The target was a GGDEF domain-containing protein from unclassified Theionarchaea, possibly shown here as only one domain of the full sequence. The binder was a minibinder of 69 residues.

Target sequence: MVIALDLDKFGDLTRKMGWTEYSPNPVTRYLSHAVADFAEIHQATILYGLDVERGTEEAQLYCSHPDMDAIVTDLETMRREIRNLSETTLSVGIAHITPDVPVKALKDFHLAKKALKESKRKGRIVVL

Starting design: MSLLEEYERMFMELGEEVLPDLSELEALKAYAQAYQKAKKYFKLAEKGIDPKPYRKEFKELLEEEKRKA

Folding the sequences together gives this model.
Amino acid sequence: MVIALDLDKFGDLTRKMGWTEYSPNPVTRYLSHAVADFAEIHQATILYGLDVERGTEEAQLYCSHPDMDAIVTDLETMRREIRNLSETTLSVGIAHITPDVPVKALKDFHLAKKALKESKRKGRIVVL
Amino acid sequence: MSLLEEYERMFMELGEEVLPDLSELEALKAYAQAYQKAKKYFKLAEKGIDPKPYRKEFKELLEEEKRKA
Repeated sequence: MVIALDLDKFGDLTRKMGWTEYSPNPVTRYLSHAVADFAEIHQATILYGLDVERGTEEAQLYCSHPDMDAIVTDLETMRREIRNLSETTLSVGIAHITPDVPVKALKDFHLAKKALKESKRKGRIVVL
Repeated sequence: MSLLEEYERMFMELGEEVLPDLSELEALKAYAQAYQKAKKYFKLAEKGIDPKPYRKEFKELLEEEKRKA
């Protein structure tokens, strides 16, 4: 399973709030902790994005033995908390793992990014 | 197919050429890291710039991350 997540319109939010782009703020600090905890709970590997020092705006994760219901539940909690902190939203795209050939893994990477794009359009978690 | 999709397709095809010796997780890590570094070139699609001149740079990004694996 590959998971892609991203804060919606984050540049617009930072300008509205007067936050700097390269320092942590309440939203990116929350997301840093939430992604780190999520990776530990679900035994997921962070591929890219976690940045405690500058603040996390996006992340990509790989999980070899996913519990889909538990993962979606925790991601929906994460989405709800972000909406409470700043009225911004978190978009989430999930791709199911194809068989363990490295070439197919690259397809799952792009499938998760496609699911993320649909999540931004639909305003909900998208699983492809 | 949009020009951005052509950039991403070329990048994925190069990843499939460079990374098959790695495990699934190692290949995915290397690809994700290289993809993030390639994003600055993908922005050139907004200017209508063809990806073909950058094929060598994309392959080098992938080779660099492969060596770290």

In the starting model, two binder helices lay against a target surface built from strands and a neighbouring helix. Binder helix 2 did most of the work. Its Leu28 sat among target Leu47, Tyr62, Ala105 and Phe109, with Leu25 beside it on Thr45 and Tyr62. Further along, Tyr31 and Tyr35 covered Phe109 and His110, and Lys39 formed a salt bridge with target Glu58. Helix 1 added Met12, against Leu106, Lys107 and His110, and Glu16, near Val103.

Structures and outcomes alike were computed, not measured, so every effect on binding described here is a prediction. Each round altered the best design so far, called the incumbent; the starting design was the first.

## Round 1: L25M

The L25M edit was likely, relative to the incumbent, beneficial for binding the target, by a clear margin. Residue 25 sits on binder helix 2, where Leu25 had rested on target Thr45 and Tyr62. Met25 touched the same two residues, so the contacts alone did not explain the gain. Perhaps the longer, more flexible chain filled the space a little better. Met25 was carried forward.

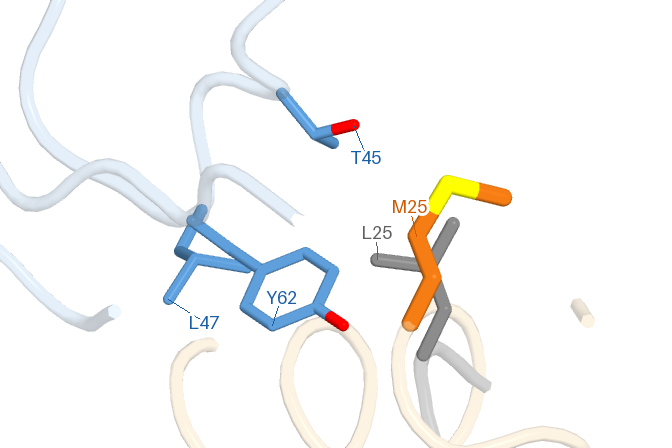
Close-up of L25M, old side chain gray and new one orange, with target Thr45, Leu47 and Tyr62 in blue. Here and below, any dashes link polar atoms that lie close in one sampled model; a bond that most other predictions lack is treated as absent in the text.

## Round 2: A27W + Q33M

The modelled interaction between the target and the A27W + Q33M variant suffered badly. Both positions are on helix 2. Ala27 had made only slight contact with target Leu106, while Trp27 lay firmly against it. Gln33 had hydrogen-bonded to the backbone of Leu47; Met33 gave that up and leaned on Tyr48. Elsewhere, Met12 lost Lys107 and Glu24 lost its packing on Tyr62. The bulk of Trp27 may have disturbed its neighbours, but the pair could not be separated. The incumbent stayed.

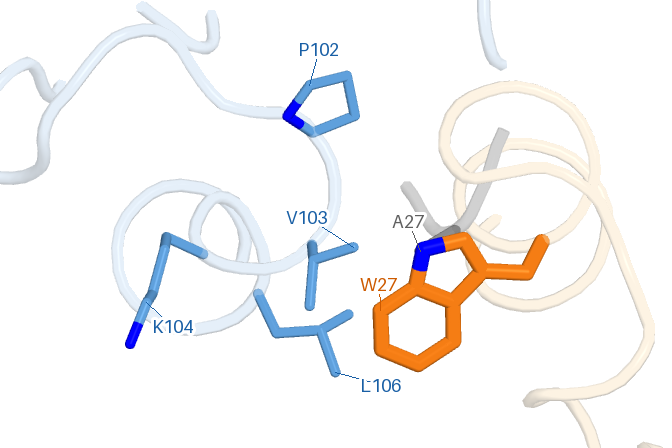
Close-up of A27W, with target Pro102, Val103, Lys104 and Leu106.

## Round 3: Y31F

In comparison to the incumbent, the binder carrying Y31F showed a large predicted loss of affinity for the target. Tyr31, on helix 2, had covered target Leu106, Phe109 and His110 and hydrogen-bonded to His110. Phe31 kept Leu106 and Phe109 but lost His110 altogether. A rigid ring without its hydroxyl was probably a poor fit there. New polar contacts from Gln36 to Gln60 and from Lys39 to Glu58 did not make up for it. Tyr31 was retained.

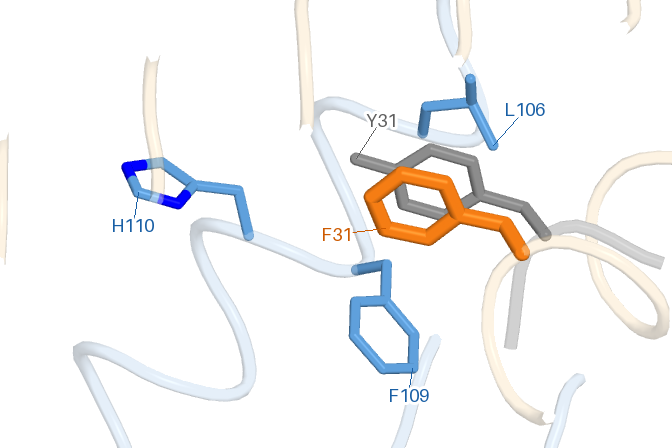
Close-up of Y31F, with target Leu106, Phe109 and His110.

## Round 4: E16V

Predicted affinity for the E16V variant went down sharply. Glu16, on helix 1, had only brushed target Lys104 and Leu106. The model gave no dependable placement for Val16, so its new contacts could not be read. One plausible reason is the loss of a negative charge near a lysine. Glu16 stayed in the incumbent.

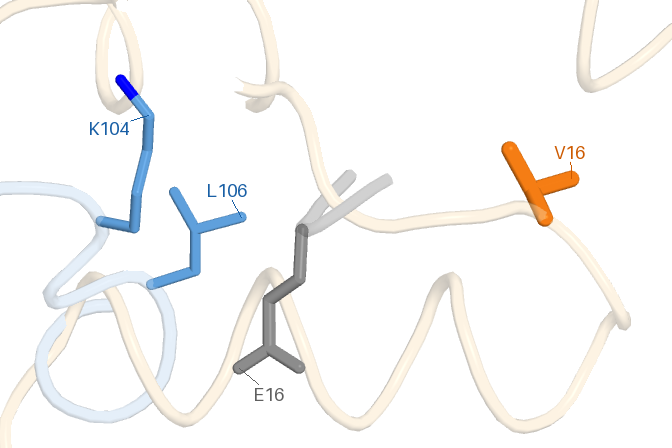
Close-up of E16V, the variant laid onto the earlier design's pose, with target Lys104 and Leu106.

## Round 5: K29R + A32L

Affinity of the binder for the target following K29R + A32L, with the incumbent as reference, was predicted to decrease greatly. On helix 2, Lys29 had lightly touched target Thr45, Ile46 and Leu47; Arg29 reached only Thr45, and just as lightly. Ala32 and Leu32 both sat against Leu47 and Phe109. Nearby, Gln33 lost its hydrogen bond to the backbone of Leu47. The larger Leu32 may have crowded a tight spot, though neither edit was tested alone. Neither was kept.

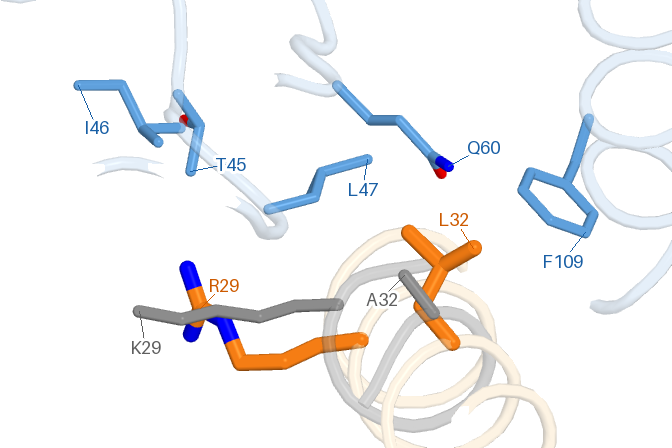
Close-up of A32L + K29R, with target Thr45, Ile46, Leu47, Gln60 and Phe109.

## Round 6: L22P

The L22P edit was likely, relative to the incumbent, detrimental to binding the target, by a clear margin. Residue 22 lies in the loop between the binder's helices, and neither Leu22 nor Pro22 held a lasting contact with the target. The interface therefore did not explain the drop. Proline's rigidity may have altered the loop that positions the helices. Leu22 stayed.

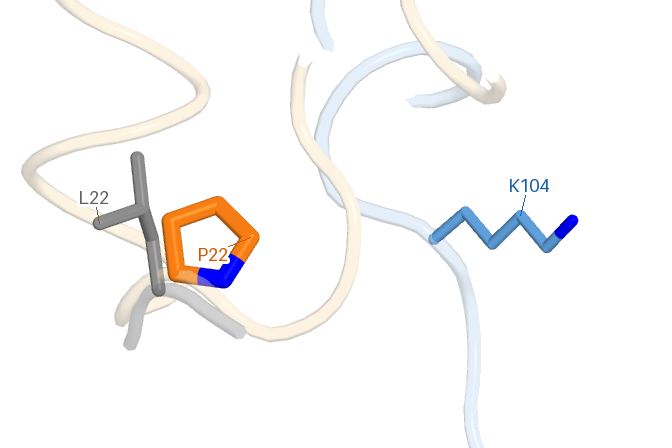
Close-up of L22P, with target Lys104.

## Round 7: E8F + Q36I

The interaction between the target and the E8F + Q36I variant suffered heavily in the prediction. On helix 1, both Glu8 and Phe8 rested on target His110. On helix 2, Gln36 had packed on Tyr48 and hydrogen-bonded to it; Ile36 kept the packing but could not form the bond. That lost polar contact may have contributed, but the two edits were not separated. The incumbent was unchanged.

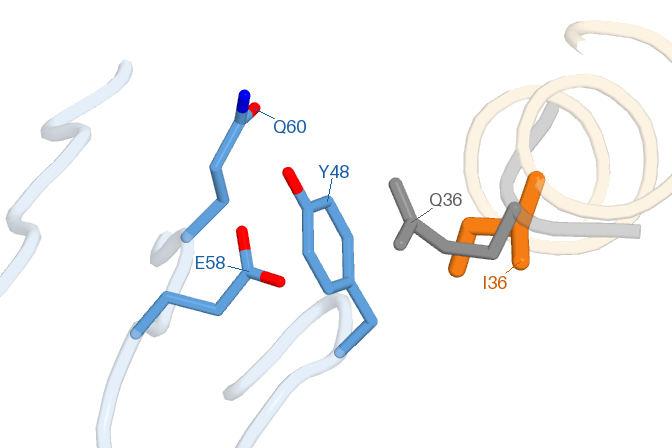
Close-up of Q36I, with target Tyr48, Glu58 and Gln60.

## Round 8: E8T

In comparison to the incumbent, the binder carrying E8T showed a large loss of predicted affinity for the target. Thr8 still touched target His110, as Glu8 had, but Met12, also on helix 1, no longer did. The shorter threonine probably covered less of this edge. Glu8 was retained.

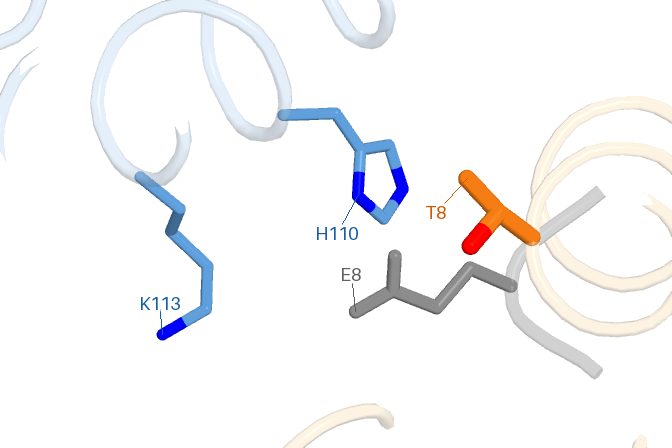
Close-up of E8T, with target His110 and Lys113.

## Round 9: L28R + Q36D

Predicted affinity for the L28R + Q36D variant went down clearly. Leu28, at the centre of helix 2, had touched target Val2, Leu47, Tyr62, Ala105 and Leu106. Arg28 gave up Val2 and Leu106, while gaining a salt bridge with Asp108 and a hydrogen bond to the backbone of Ala105. Gln36 had bonded to Tyr48; Asp36 instead placed its negative charge close to that of Glu58. Charge in a greasy pocket and repulsion at its edge could both have cost binding, in shares unknown. Neither edit was carried forward.

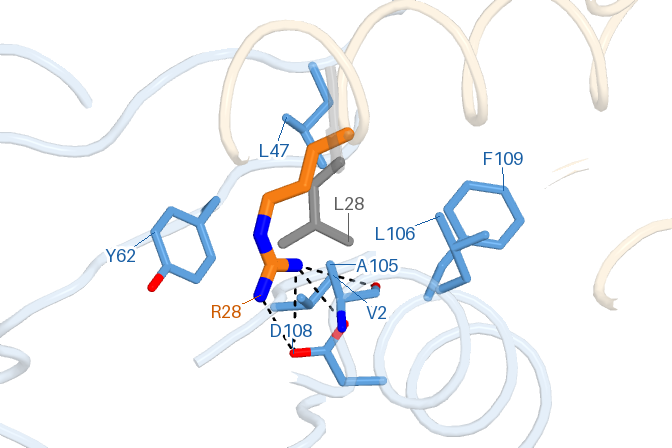
Close-up of L28R, with target Val2, Leu47, Tyr62, Ala105, Leu106, Asp108 and Phe109.

## Round 10: A32R + Y35H

Affinity of the binder for the target following A32R + Y35H, with the incumbent as reference, was predicted to decrease greatly. Both residues are on helix 2. Ala32 had nestled against target Leu47 and Phe109, and Tyr35 had covered Phe109, His110 and Lys113. Neither replacement was placed reliably, so no new contacts could be read. A long, charged arginine was probably unsuited to Ala32's apolar surroundings, but the effect of His35 could not be told apart. Both original residues stayed.

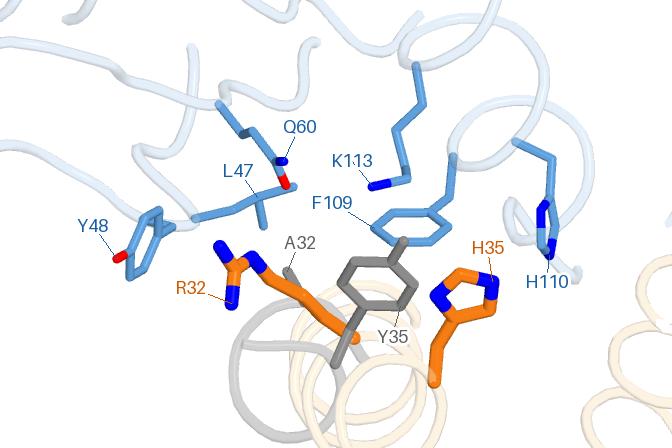
Close-up of A32R + Y35H, with target Leu47, Tyr48, Gln60, Phe109, His110 and Lys113.

## Round 11: L28F + Y31H

The L28F + Y31H pair was likely, relative to the incumbent, strongly detrimental to binding the target. Leu28 had filled the apolar centre around target Val2, Leu47, Tyr62, Ala105 and Leu106, while Tyr31 had covered Leu106, Phe109 and His110 and bonded to His110. The model was unsure where Phe28 and His31 went. Phenylalanine may have been too bulky for Leu28's place, but the pairing left that open. The incumbent stood.

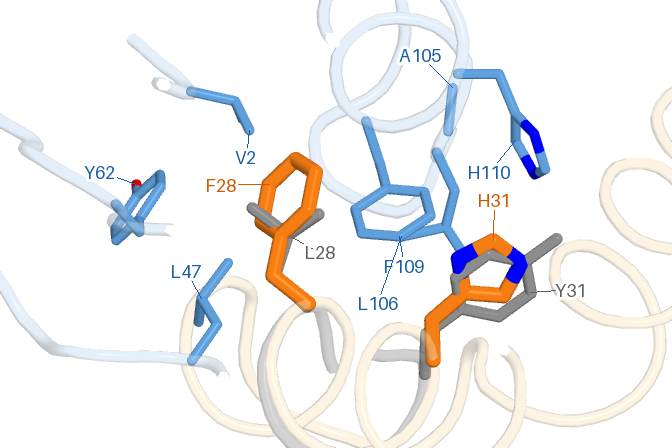
Close-up of L28F + Y31H, with target Val2, Leu47, Tyr62, Ala105, Leu106, Phe109 and His110.

## Round 12: E24I

The predicted interaction between the target and the E24I variant benefited clearly. Glu24, near the start of helix 2, had hydrogen-bonded to target Tyr62 and packed on Tyr62 and Ala105. Ile24 lost the bond and Ala105, kept Tyr62, and met the loop residues Pro99 and Asp100 along with Pro102. An apolar, branched side chain probably suited the prolines better than a charged one. Ile24 joined Met25 in the new incumbent.

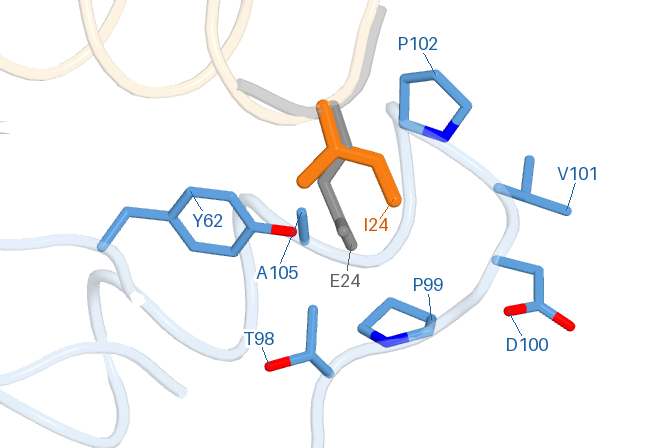
Close-up of E24I, with target Tyr62, Thr98, Pro99, Asp100, Val101, Pro102 and Ala105.

## Round 13: P20K

In comparison to the incumbent, the binder carrying P20K showed no real change in predicted affinity for the target. Pro20, in the loop between helices, had only grazed target Pro102 and Val103, and Lys20 made no lasting contact. With so little at stake, a flat result was plausible. Pro20 was kept.

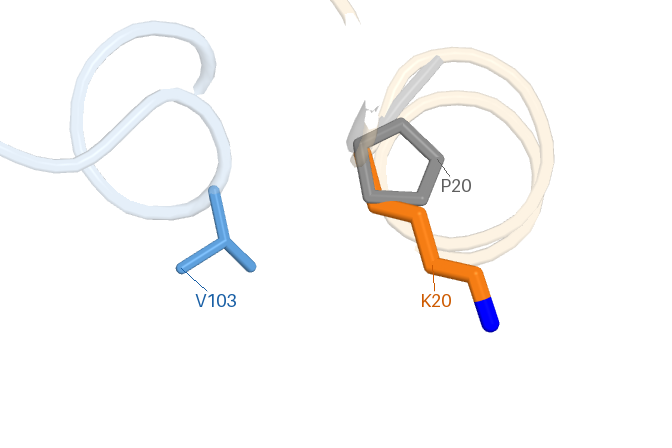
Close-up of P20K, with target Val103.

## Round 14: L28D

Predicted affinity for the L28D variant went down sharply. Leu28 had been surrounded by target Val2, Leu47, Tyr62 and Ala105. Asp28 could not be placed with confidence, but a short, charged side chain was probably a poor match for that mostly apolar pocket. Leu28 remained.

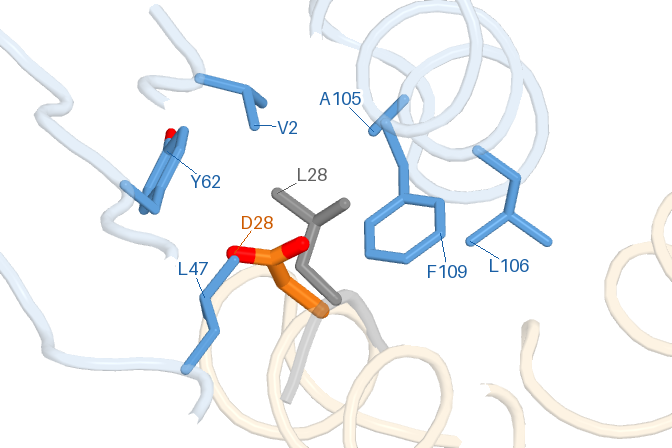
Close-up of L28D, the variant laid onto the earlier design's pose, with target Val2, Leu47, Tyr62, Ala105, Leu106 and Phe109.

## Round 15: L28Y

Affinity of the binder for the target following L28Y, with the incumbent as reference, was predicted to decrease greatly. Tyr28 touched all four target residues that Leu28 had, Val2, Leu47, Tyr62 and Ala105, and added a hydrogen bond to the backbone of Ala105. The contacts thus did not account for the loss; the larger ring may have strained the fit. Leu28 stayed again.

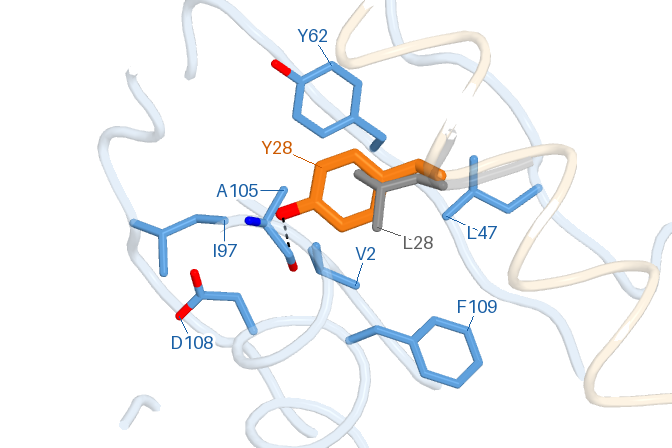
Close-up of L28Y, with target Val2, Leu47, Tyr62, Ile97, Ala105, Asp108 and Phe109.

## Round 16: E8L

The E8L edit was likely, relative to the incumbent, close to neutral for binding the target. Leu8 rested on target His110 just as Glu8 had. Its apolar bulk probably stood in for the longer acid at this edge of helix 1. Glu8 was kept.

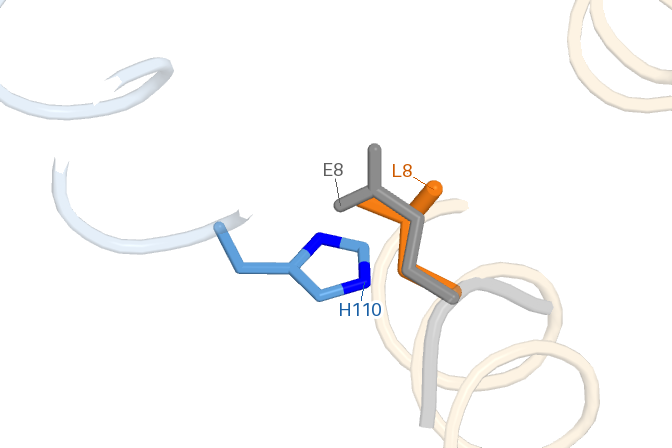
Close-up of E8L, with target His110.

## Round 17: I24L

The interaction between the target and the I24L variant clearly suffered in the prediction. Ile24 had touched target Tyr62, Pro99, Asp100 and Pro102. Leu24 held Tyr62 and reached Ala105, but lost the other three. Since both are apolar, the difference probably lay in where the side chain branches. Ile24 stayed.

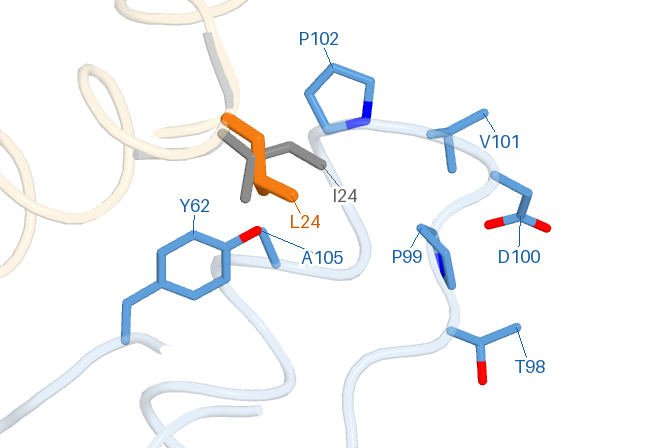
Close-up of I24L, with target Tyr62, Thr98, Pro99, Asp100, Val101, Pro102 and Ala105.

## Round 18: M12I + K29E

In comparison to the incumbent, the binder carrying M12I + K29E showed a clear loss of predicted affinity for the target. On helix 1, Met12 had packed on target Leu106, Lys107 and His110; Ile12 let go of Leu106. On helix 2, Lys29 had lain on Leu47, whereas Glu29 moved to Thr45. The shorter isoleucine may have reached less far, but the two edits' effects were not separable. Neither was adopted.

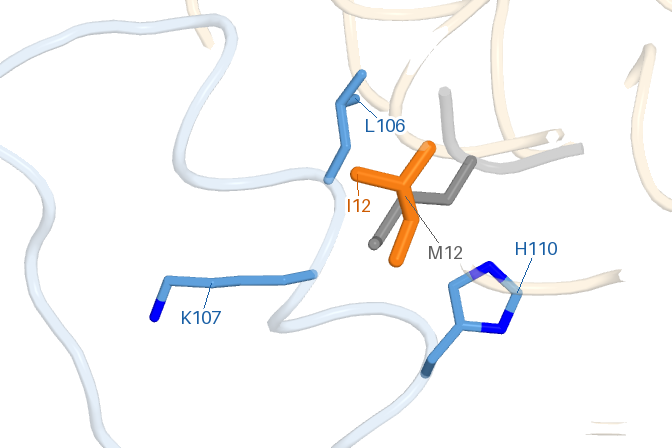
Close-up of M12I, with target Leu106, Lys107 and His110.

## Round 19: Y31M + Q33M

Predicted affinity for the Y31M + Q33M variant went up clearly. Met31 kept target Leu106 and Phe109 but lost Tyr31's packing and hydrogen bond with His110. Met33 swapped Gln33's bond to the backbone of Leu47 for packing on Tyr48. On helix 1, Glu8 gained a salt bridge with Lys117, and Glu16 packed on Lys107. Flexible, apolar methionines may have settled well here, though the gain belonged to the pair. Both were carried forward.

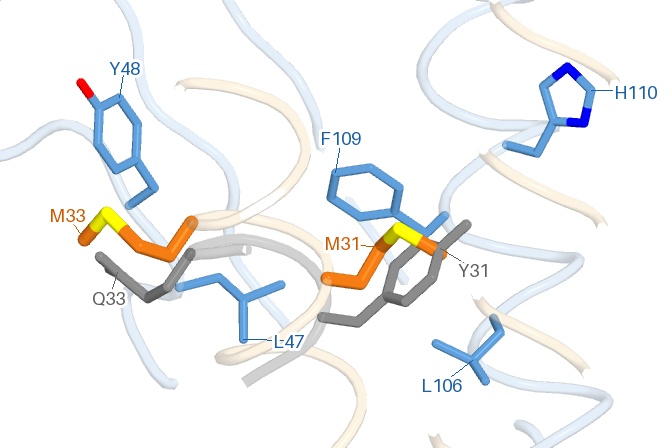
Close-up of Y31M + Q33M, with target Leu47, Tyr48, Leu106, Phe109 and His110.

## The final design

The last incumbent was the overall best, combining L25M, E24I and Y31M + Q33M. It was predicted to bind far better than the starting design.

Final design: MSLLEEYERMFMELGEEVLPDLSIMEALKAMAMAYQKAKKYFKLAEKGIDPKPYRKEFKELLEEEKRKA

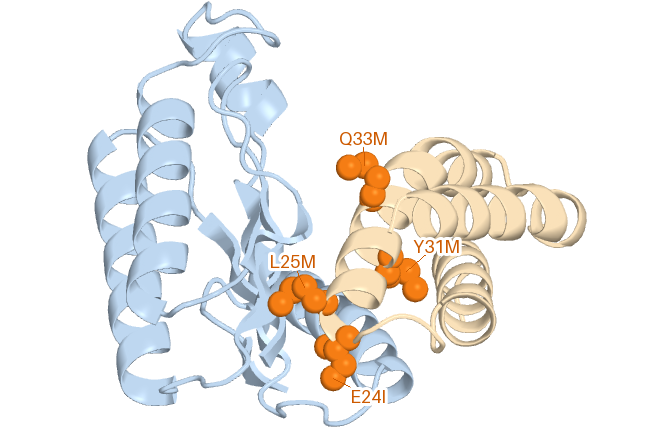
The whole final complex, target pale blue and binder pale orange, with side chains that differ from the start as orange spheres.

## What this target wanted from a binder

The predictions favored an apolar stripe along helix 2. Leu28 was its centre: Asp and Tyr each cost heavily alone, and Arg and Phe did no better in pairs. Position 24 favored Ile over both Glu and Leu, beside Tyr62 and the proline-containing loop. Position 25 favored Met. Met31 and Met33 did well together, but Phe31 alone did not, and Met33 alongside Trp27 fared badly. Small Ala32 looked worth keeping, though both larger replacements came with partners.

Around that stripe, the predictions favored acids facing the target's lysines: Glu16 over Val, and Glu8, where Leu did equally well but Thr did not. Lys39, never varied, paired with Glu58, so extra negative charge nearby looked unwise. The loop tolerated Lys20 but not Pro22.